A leucine on a helix of the target, 2-amino-4-hydroxy-6-hydroxymethyldihydropteridine pyrophosphokinase from Rhodocyclales, lies in the middle of our binding site. Around it are other nonpolar side chains and two glutamates, with a pair of arginines toward one end.

Target sequence: MPTLLSHLAVIGLGANLGDARQTLQEALQALQSNVGTADWLVSPLYRTAPIGGDAAQPDYINGVALFQTNLAPEALMLWLLETERHFGRDRSQDIARNSPRTLDLDLLLYDAITMDTPLLVLPHPRLHERAFVLRPLSDIAPDLVIPGQGSVRSLLPTVSDQAIQRLE

Starting minibinder, 83 residues: NRFLDDFTYRDMFLIMEDIAKAQPNDEVVQLAYSIIRGMVEEGDMDEENLEFARRILYYLSEVYPELFEEYMGPEGRRRVRRR

A model of the two together, with the target as the first chain:
């Protein structure tokens, strides 16, 4: 390989069931075990209220992570979808124990690439509108540039009206 | 691609297997094949898995349109279902 530093990937993570923190921790451990990734940097976690103010819905727990990878963007997306499915699909084996867990994984950025395919749209089309992405991202990469939008730091004021609480 | 709407995931597995043979060095194809094969081997036959498999095959039909021509129309559907 011409360099040891290959490509920068940025992912978003979310879960909203009672064991949401544990779900995210387990997902991160599974993702970090992939030998095609290195140099992981994981954000603090945040809590957000469900959209629409429905008190019956649990809060979401969100975070982001950055890592280096040699995987192509589409391979990363498939891997995230498979991981998401694994955590969401354990429900049949857990009938006697617990409800199925919900995990949301998004590929947000891959270097400065723009793409729009049936499998994958990069940059993620709404990442710049979401405090639950920008705030954790600002904790670990405030100067990261989102193609077509600007730096994370410059975008933070535009989402300041969204209620969000850092957990750590 | 409306033609994928009527395929079972077993049909889609057979299509994916043919594509994986045709593209042995395509990382995305090989990963997609591994995922869909796992679904079939584990018997995970719900609607969510069908939609996931359909998304993958729809994407691949844009990348390798020539490989999907054999499955379009009545003759292609009969060939997949009979295997």
């Amino acid at each position: 390989m011409p360099t040891l530093l290959s490509h920068l990937a940025v992912i978003g993570l979310g879960a909203n069931l009672g064991d949401a923190r544990q779900t995210l921790q387990e997902a991160l451990q599974a993702l970090q075990s992939n030998v095609g990734t290195a140099d992981w940097l994981v954000s603090p976690l945040y809590r957000t209220a469900p959209i629409g103010g429905d008190a019956a819905q649990p809060d979401y727990i969100n975070g982001v992570a950055l890592f280096q990878t040699n995987l192509a963007p589409e391979a990363l997306m498939l891997w995230l979808l498979e991981t998401e499915r694994h955590f969401g699909r354990d429900r049949s084996q857990d009938i006697a124990r617990n409800s199925p867990r919900t995990l949301d994984l998004d590929l947000l950025l891959y270097d400065a690439i723009t793409m729009d395919t049936p499998l994958l749209v990069l940059p993620h089309p709404r990442l710049h509108e979401r405090a639950f992405v920008l705030r954790p991202l600002s904790d670990i990469a405030p100067d990261l540039v989102i193609p077509g939008q600007g730096s994370v730091r410059s975008l933070l004021p535009t989402v300041s009206d969204q209620a969000i609480q850092r957990l750590e | 691609n409306r033609f994928l709407d009527d395929f079972t995931y077993r049909d889609m597995f057979l299509i994916m297997e043919d594509i994986a043979k045709a593209q042995p060095n395509d990382e995305v194809v090989q990963l997609a094949y591994s995922i869909i094969r796992g679904m079939v081997e584990e018997g995970d036959m719900d609607e969510e898995n069908l939609e996931f498999a359909r998304r993958i095959l729809y994407y691949l039909s844009e990348v390798y349109p020539e490989l999907f021509e054999e499955y379009m129309g009545p003759e292609g559907r009969r060939r997949v279902r009979r295997r």

All structures here are predicted, and every change in binding is a computational model's judgment of them, not a measurement.

The binder's second helix lays V28, L31, I35 and M39 along the target from E74 to R85. Its third helix reaches target L78 and L81 and the stretch from T117 to L119. Each design is compared with the reference, the best sequence so far, which is initially the start. From here on, residues are the binder's unless marked as the target's.

The first design combines V28->A, L31->I and E48->D. V28 rests on target E74 and A75, L31 on target A75 and L78, and E48 has no steady partner. Predicted affinity is roughly maintained, and the reference stays. A28 keeps only target A75, while I31 meets target A75 and W79. E42 gains a salt bridge to target R89 as Y59 loses its hydrogen bond to target E74, so gains and losses may cancel.

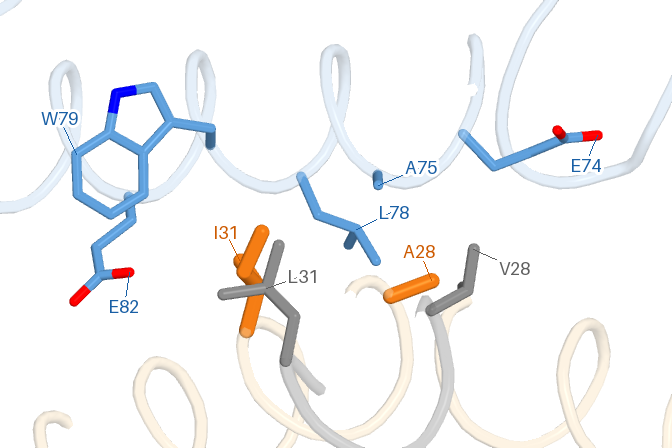
L31->I and V28->A near target E74, A75, L78 and W79, with old side chains gray, new ones orange and target residues blue. Here and below, any dashes link polar atoms that lie close in one sampled model; the description keeps to bonds found in a majority of the models.

I35->H changes a second-helix residue lying against target L78 and E82. In silico, this swap should lower affinity sharply. The model cannot place the binder reliably, perhaps because a polar ring is a poor partner for leucine.

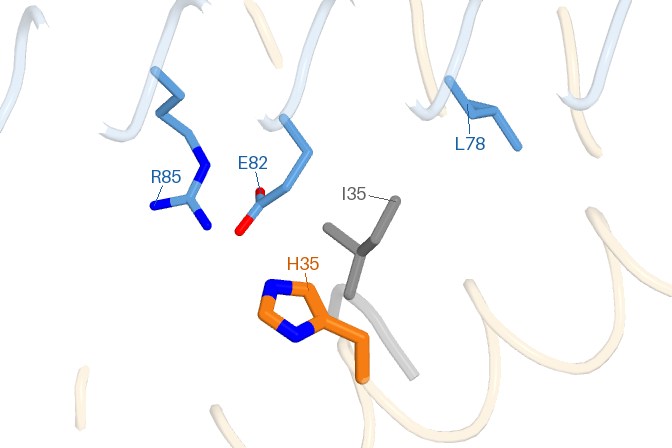
I35->H, laid onto the reference pose, with target L78, E82 and R85.

V28->S puts a hydroxyl where valine touches target E74 and A75. Once it is made, the binder is expected to grip far more loosely than the reference. No dependable binding mode emerges. Alanine is tolerated here in the first design, so polarity seems a likelier cause than small size.

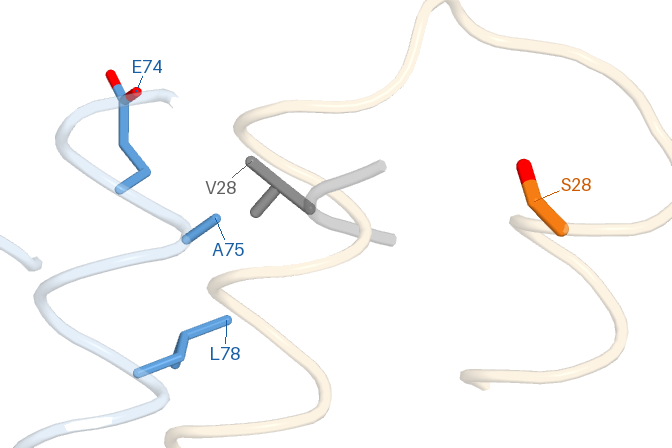
V28->S, overlaid on the reference, with target E74, A75 and L78.

Now take L31->I, D44->Q and Y59->I. L31 contacts target A75 and L78, and loop residue D44 grazes target R85 and R89. Y59 hydrogen-bonds to target E74 and leans on target T117 and L119. The predicted effect is strongly unfavorable, with no settled complex. Losing tyrosine's ring and hydroxyl is a plausible cause, though that swap is not isolated.

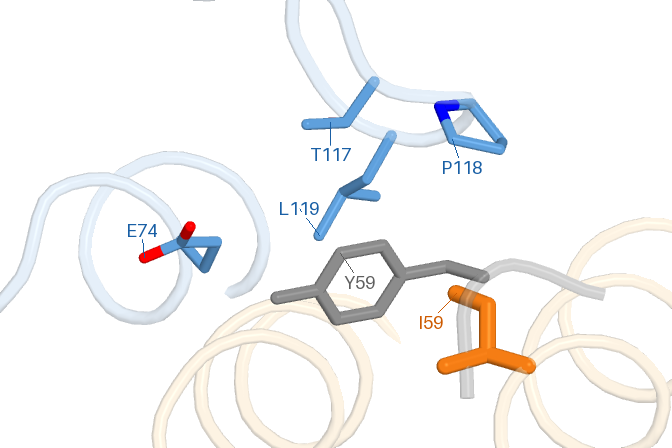
Y59->I on the reference pose, with target E74, T117, P118 and L119.

N49->D adds a charge on the third helix, where asparagine just brushes target R85 and R89. Computed affinity decreases steeply, and the binder's placement becomes uncertain. An acid near two arginines looks attractive, and the contacts do not explain the loss.

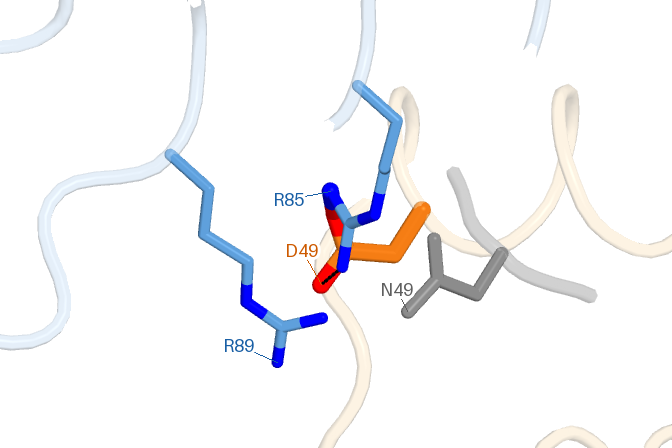
N49->D beside target R85 and R89.

E27->D and L31->K alter two second-helix residues that touch target A75, with L31 also reaching target L78. In silico, the pair should greatly lower affinity. No trustworthy pose results. Burying lysine's charge on a nonpolar patch is probably costly, although the shorter acid may contribute.

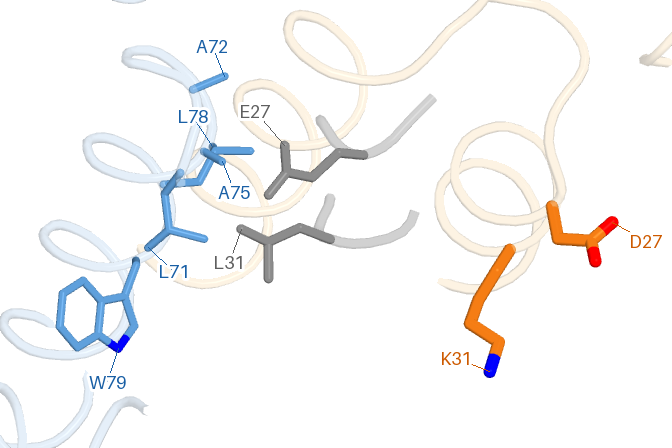
L31->K and E27->D, laid onto the reference pose, with target L71, A75 and L78.

L31->W keeps the residue facing target A75 and L78 hydrophobic but enlarges it. The modelled grip is much looser than that of the reference, and the binder finds no clear seat. This position appears to select for shape as well as hydrophobicity.

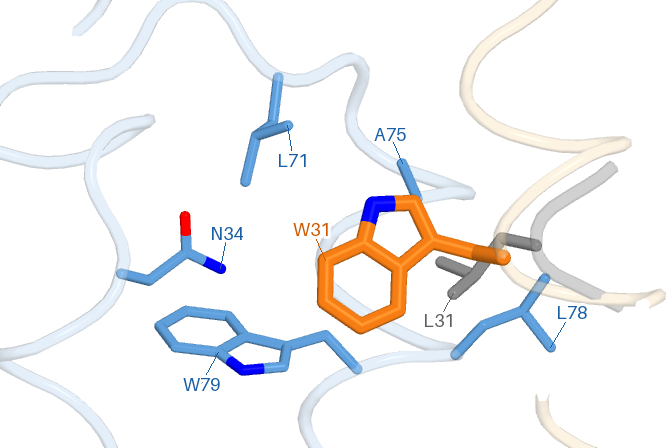
L31->W near target L71, A75, L78 and W79.

The next design joins V28->N, I35->W and F52->L. V28 meets target E74 and A75, I35 target L78 and E82, and F52 target L81. The prediction is very unfavorable, leaving no reliable structure to inspect. Polarity at 28 or bulk at 35 could be responsible, but the three swaps cannot be separated.

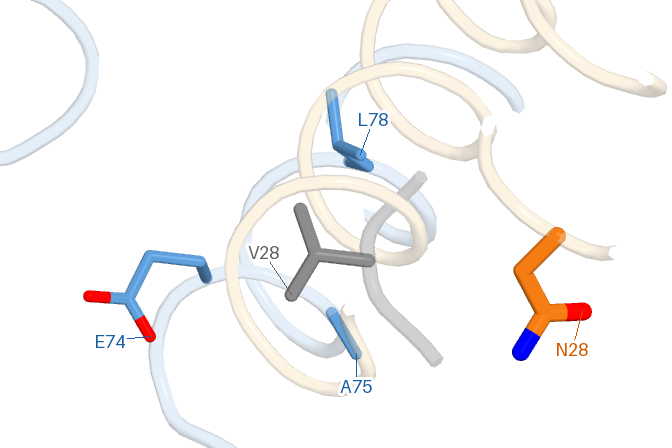
V28->N, overlaid on the reference, with target E74, A75 and L78.

F52->I and R55->M both lie on the third helix, where F52 presses on target L81 and R55 hydrogen-bonds to the backbone of target L119. Predicted affinity increases, and this design becomes the reference. I52 only grazes target L81, and M55 only brushes target P118 and L119, but E42 now lies against target R89 and forms a salt bridge with it. The pair may let the binder settle differently, since the local contacts alone do not explain the gain.

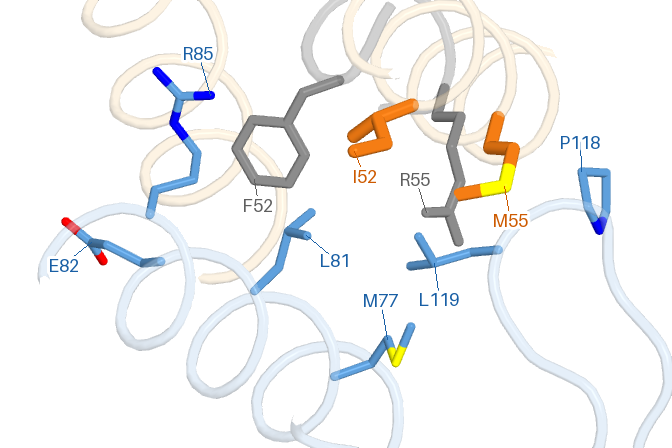
R55->M and F52->I with target L81, P118 and L119.

Consider E48->D, I56->M and E62->K, all on the third helix. In the new reference, E48 forms a salt bridge with target R101, I56 touches target L78, and E62 rests on target P118. In silico, these swaps should lower affinity substantially. The model finds no convincing arrangement. A shortened acid, altered packing or a reversed charge could each be to blame.

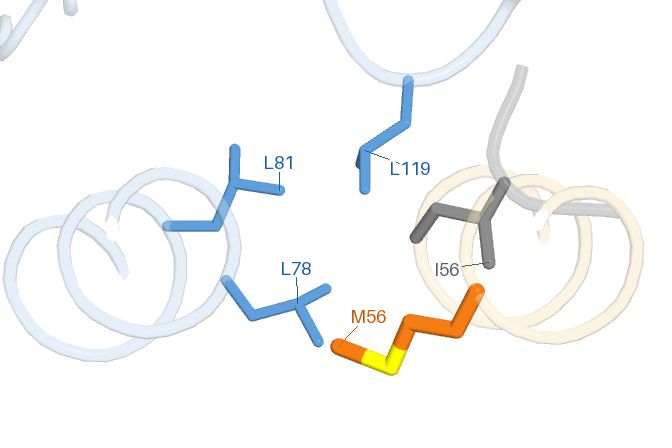
I56->M with target L78, L81 and L119.

I35->L moves a branch in the side chain that now contacts target L78, L81 and E82. Once it is made, the binder is predicted to grip far more tightly, and the swap is carried forward. L35 keeps target L81 and E82, while A32 comes to rest on target L78. The two isomers are similarly hydrophobic, so the gain probably reflects shape, with leucine letting the helix sit more snugly.

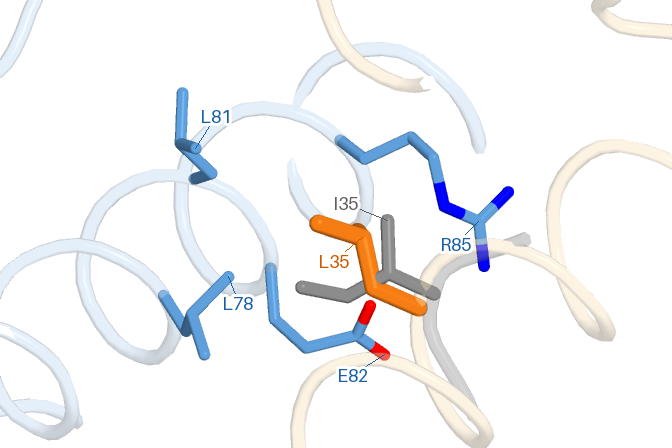
I35->L with target L78, L81, E82 and R85.

E27->Q removes a charge at the rim, where glutamate lightly touches target L71 and A75. The computed effect is strongly unfavorable. Q27 skims target L71, A72 and A75, and D44 gains contact with target R89, but A32 leaves target L78. A small shift of the binder may be trading central packing for a peripheral contact.

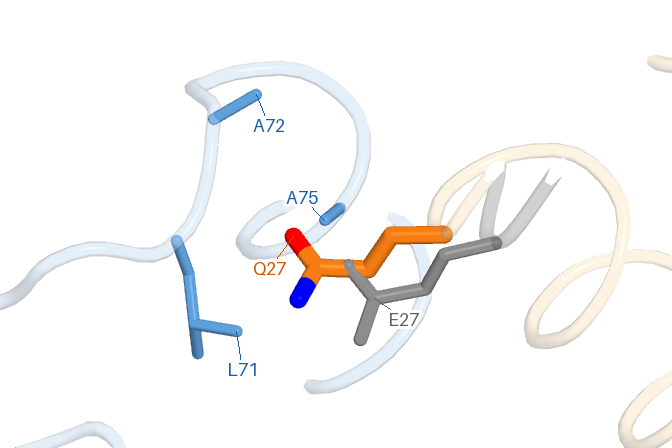
E27->Q beside target L71, A72 and A75.

A32->W puts a large ring where a methyl group meets target L78. Modelled affinity decreases drastically, and no well-defined complex forms. There is probably too little room between the helices for tryptophan.

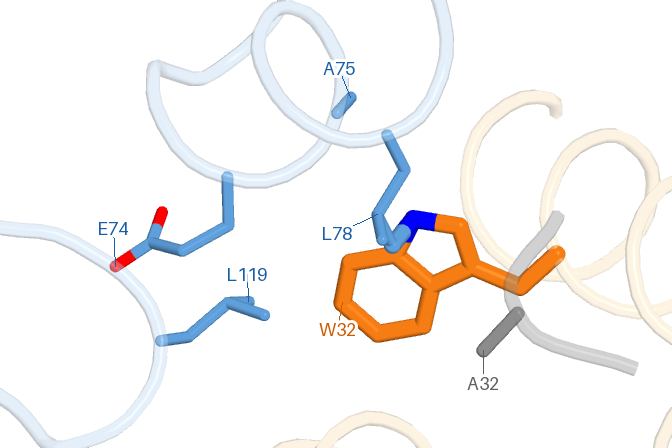
A32->W with target E74, A75, L78 and L119.

Next come E42->K, D44->E and I52->L. E42 forms salt bridges with target R85 and R89, D44 pairs with target R85, and I52 sits against target L81. In silico, the combination should lower affinity severely. The pose is unresolved. Repulsion between lysine and the arginines is the natural suspect, though the other swaps may share the cost.

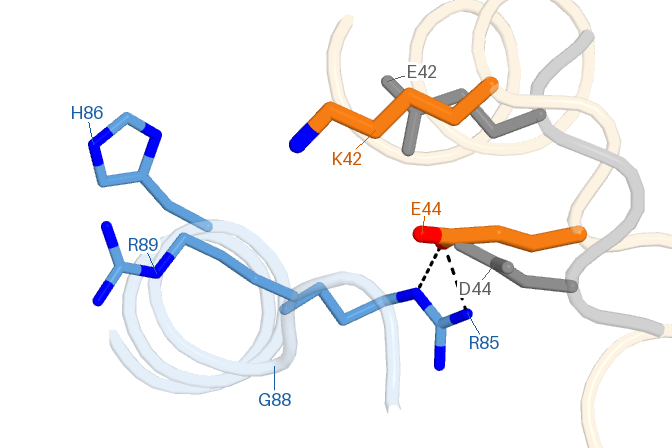
E42->K and D44->E near target R85 and R89.

Another design carries Y9->M, M12->L and E42->D. Y9 and M12, on the first helix, have no lasting target contact, while E42 bridges target R85 and R89. The binder is expected to grip more tightly, and all three swaps enter the reference. D42 keeps the salt bridge to target R85, M55 settles onto target L119, and M9 and L12 still lack steady partners. The benefit could come from the shorter acid or from repacking within the binder.

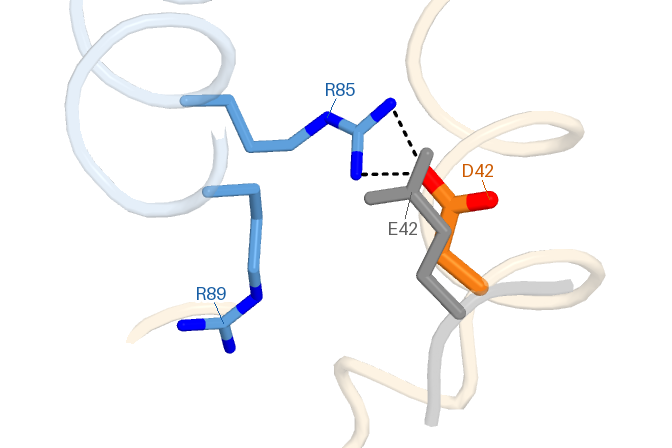
E42->D with target R85 and R89.

L31->Y brings a phenol ring to the contact with target A75 and L78. The predicted effect is highly unfavorable, and the model cannot settle on an orientation. With isoleucine apparently tolerated and tryptophan disfavored, position 31 seems to need a medium-sized aliphatic side chain.

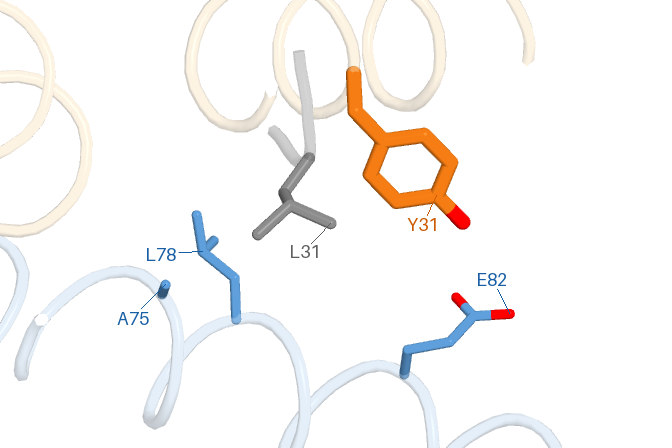
L31->Y on the reference pose, with target A75, L78 and E82.

L31->Y, L35->N and M39->E change one face of the second helix. L31 covers target A75 and L78, L35 target L81 and E82, and M39 target R85. Computed affinity falls far below that of the reference, with no credible pose. Tyrosine alone already causes a large predicted loss, so we learn little about the two polar swaps.

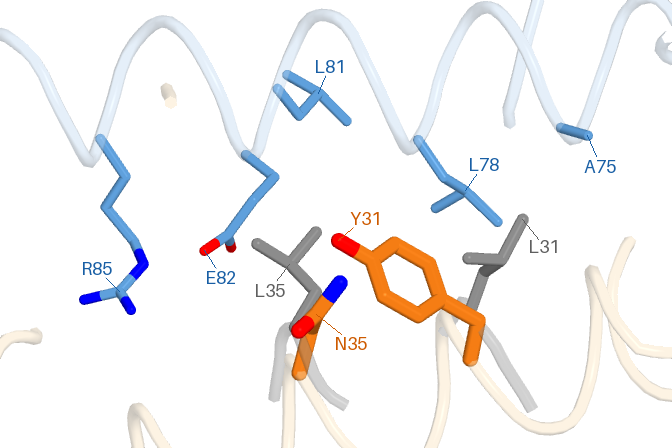
L35->N and L31->Y, overlaid on the reference, with target A75, L78, L81 and E82.

Now combine F7->Y, G38->S and M55->R. Loop residue F7 has no steady partner, G38 on the second helix grazes target R85, and M55 lies on target L119. In silico, this should lower affinity markedly. The binding geometry is left in doubt. Arginine may forfeit a nonpolar contact, or serine may crowd a close approach, but no swap here is tested alone.

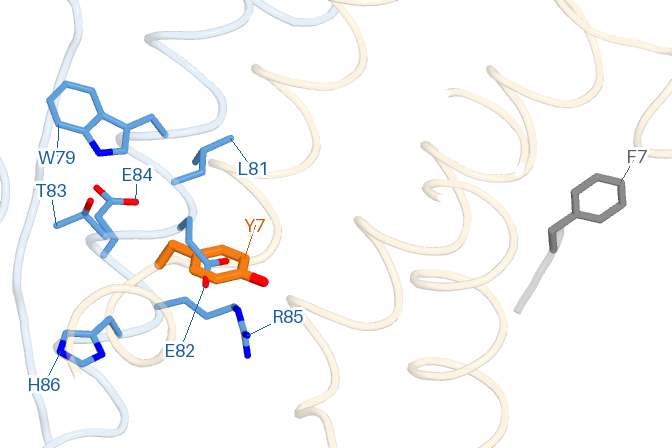
F7->Y, laid onto the reference pose, with target W79, E82, R85 and H86.

The best design overall carries Y9->M, M12->L, I35->L, E42->D, F52->I and R55->M. It is predicted to bind far better than the start, and its interface is modelled with confidence.

Final sequence: NRFLDDFTMRDLFLIMEDIAKAQPNDEVVQLAYSLIRGMVEDGDMDEENLEIARMILYYLSEVYPELFEEYMGPEGRRRVRRR

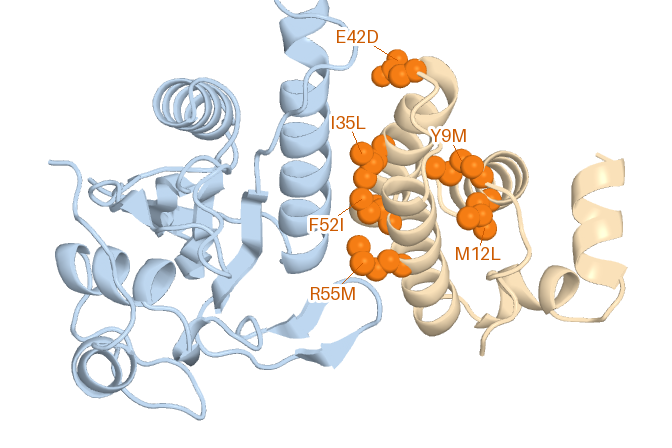
The whole final complex, with the target pale blue, the binder pale orange and side chains that differ from the start as orange spheres.

For this target, the predictions favor a closely fitted nonpolar face over target A75, L78 and L81. That means a small nonpolar residue at 28, a medium aliphatic one at 31, alanine at 32 and leucine at 35, the one swap that gives a predicted gain by itself. I52 and I56 complete this face. Beside it, the favored design keeps Y59 hydrogen-bonded to target E74, with M55, Y58, Y59 and E62 covering target T117 to L119. At the other end, M39 lies along target R85, and the acids D42 and D44 between them pair with target R85 and R89.

The predictions argue against large rings at 31 or 32 and polar side chains at 28 or 35. Less directly, since those swaps come in combinations, they disfavor positive charge at 31 or 42 and the loss of Y59. They also favor keeping E27 and N49, where even a conservative swap at a light contact is predicted to cost a great deal.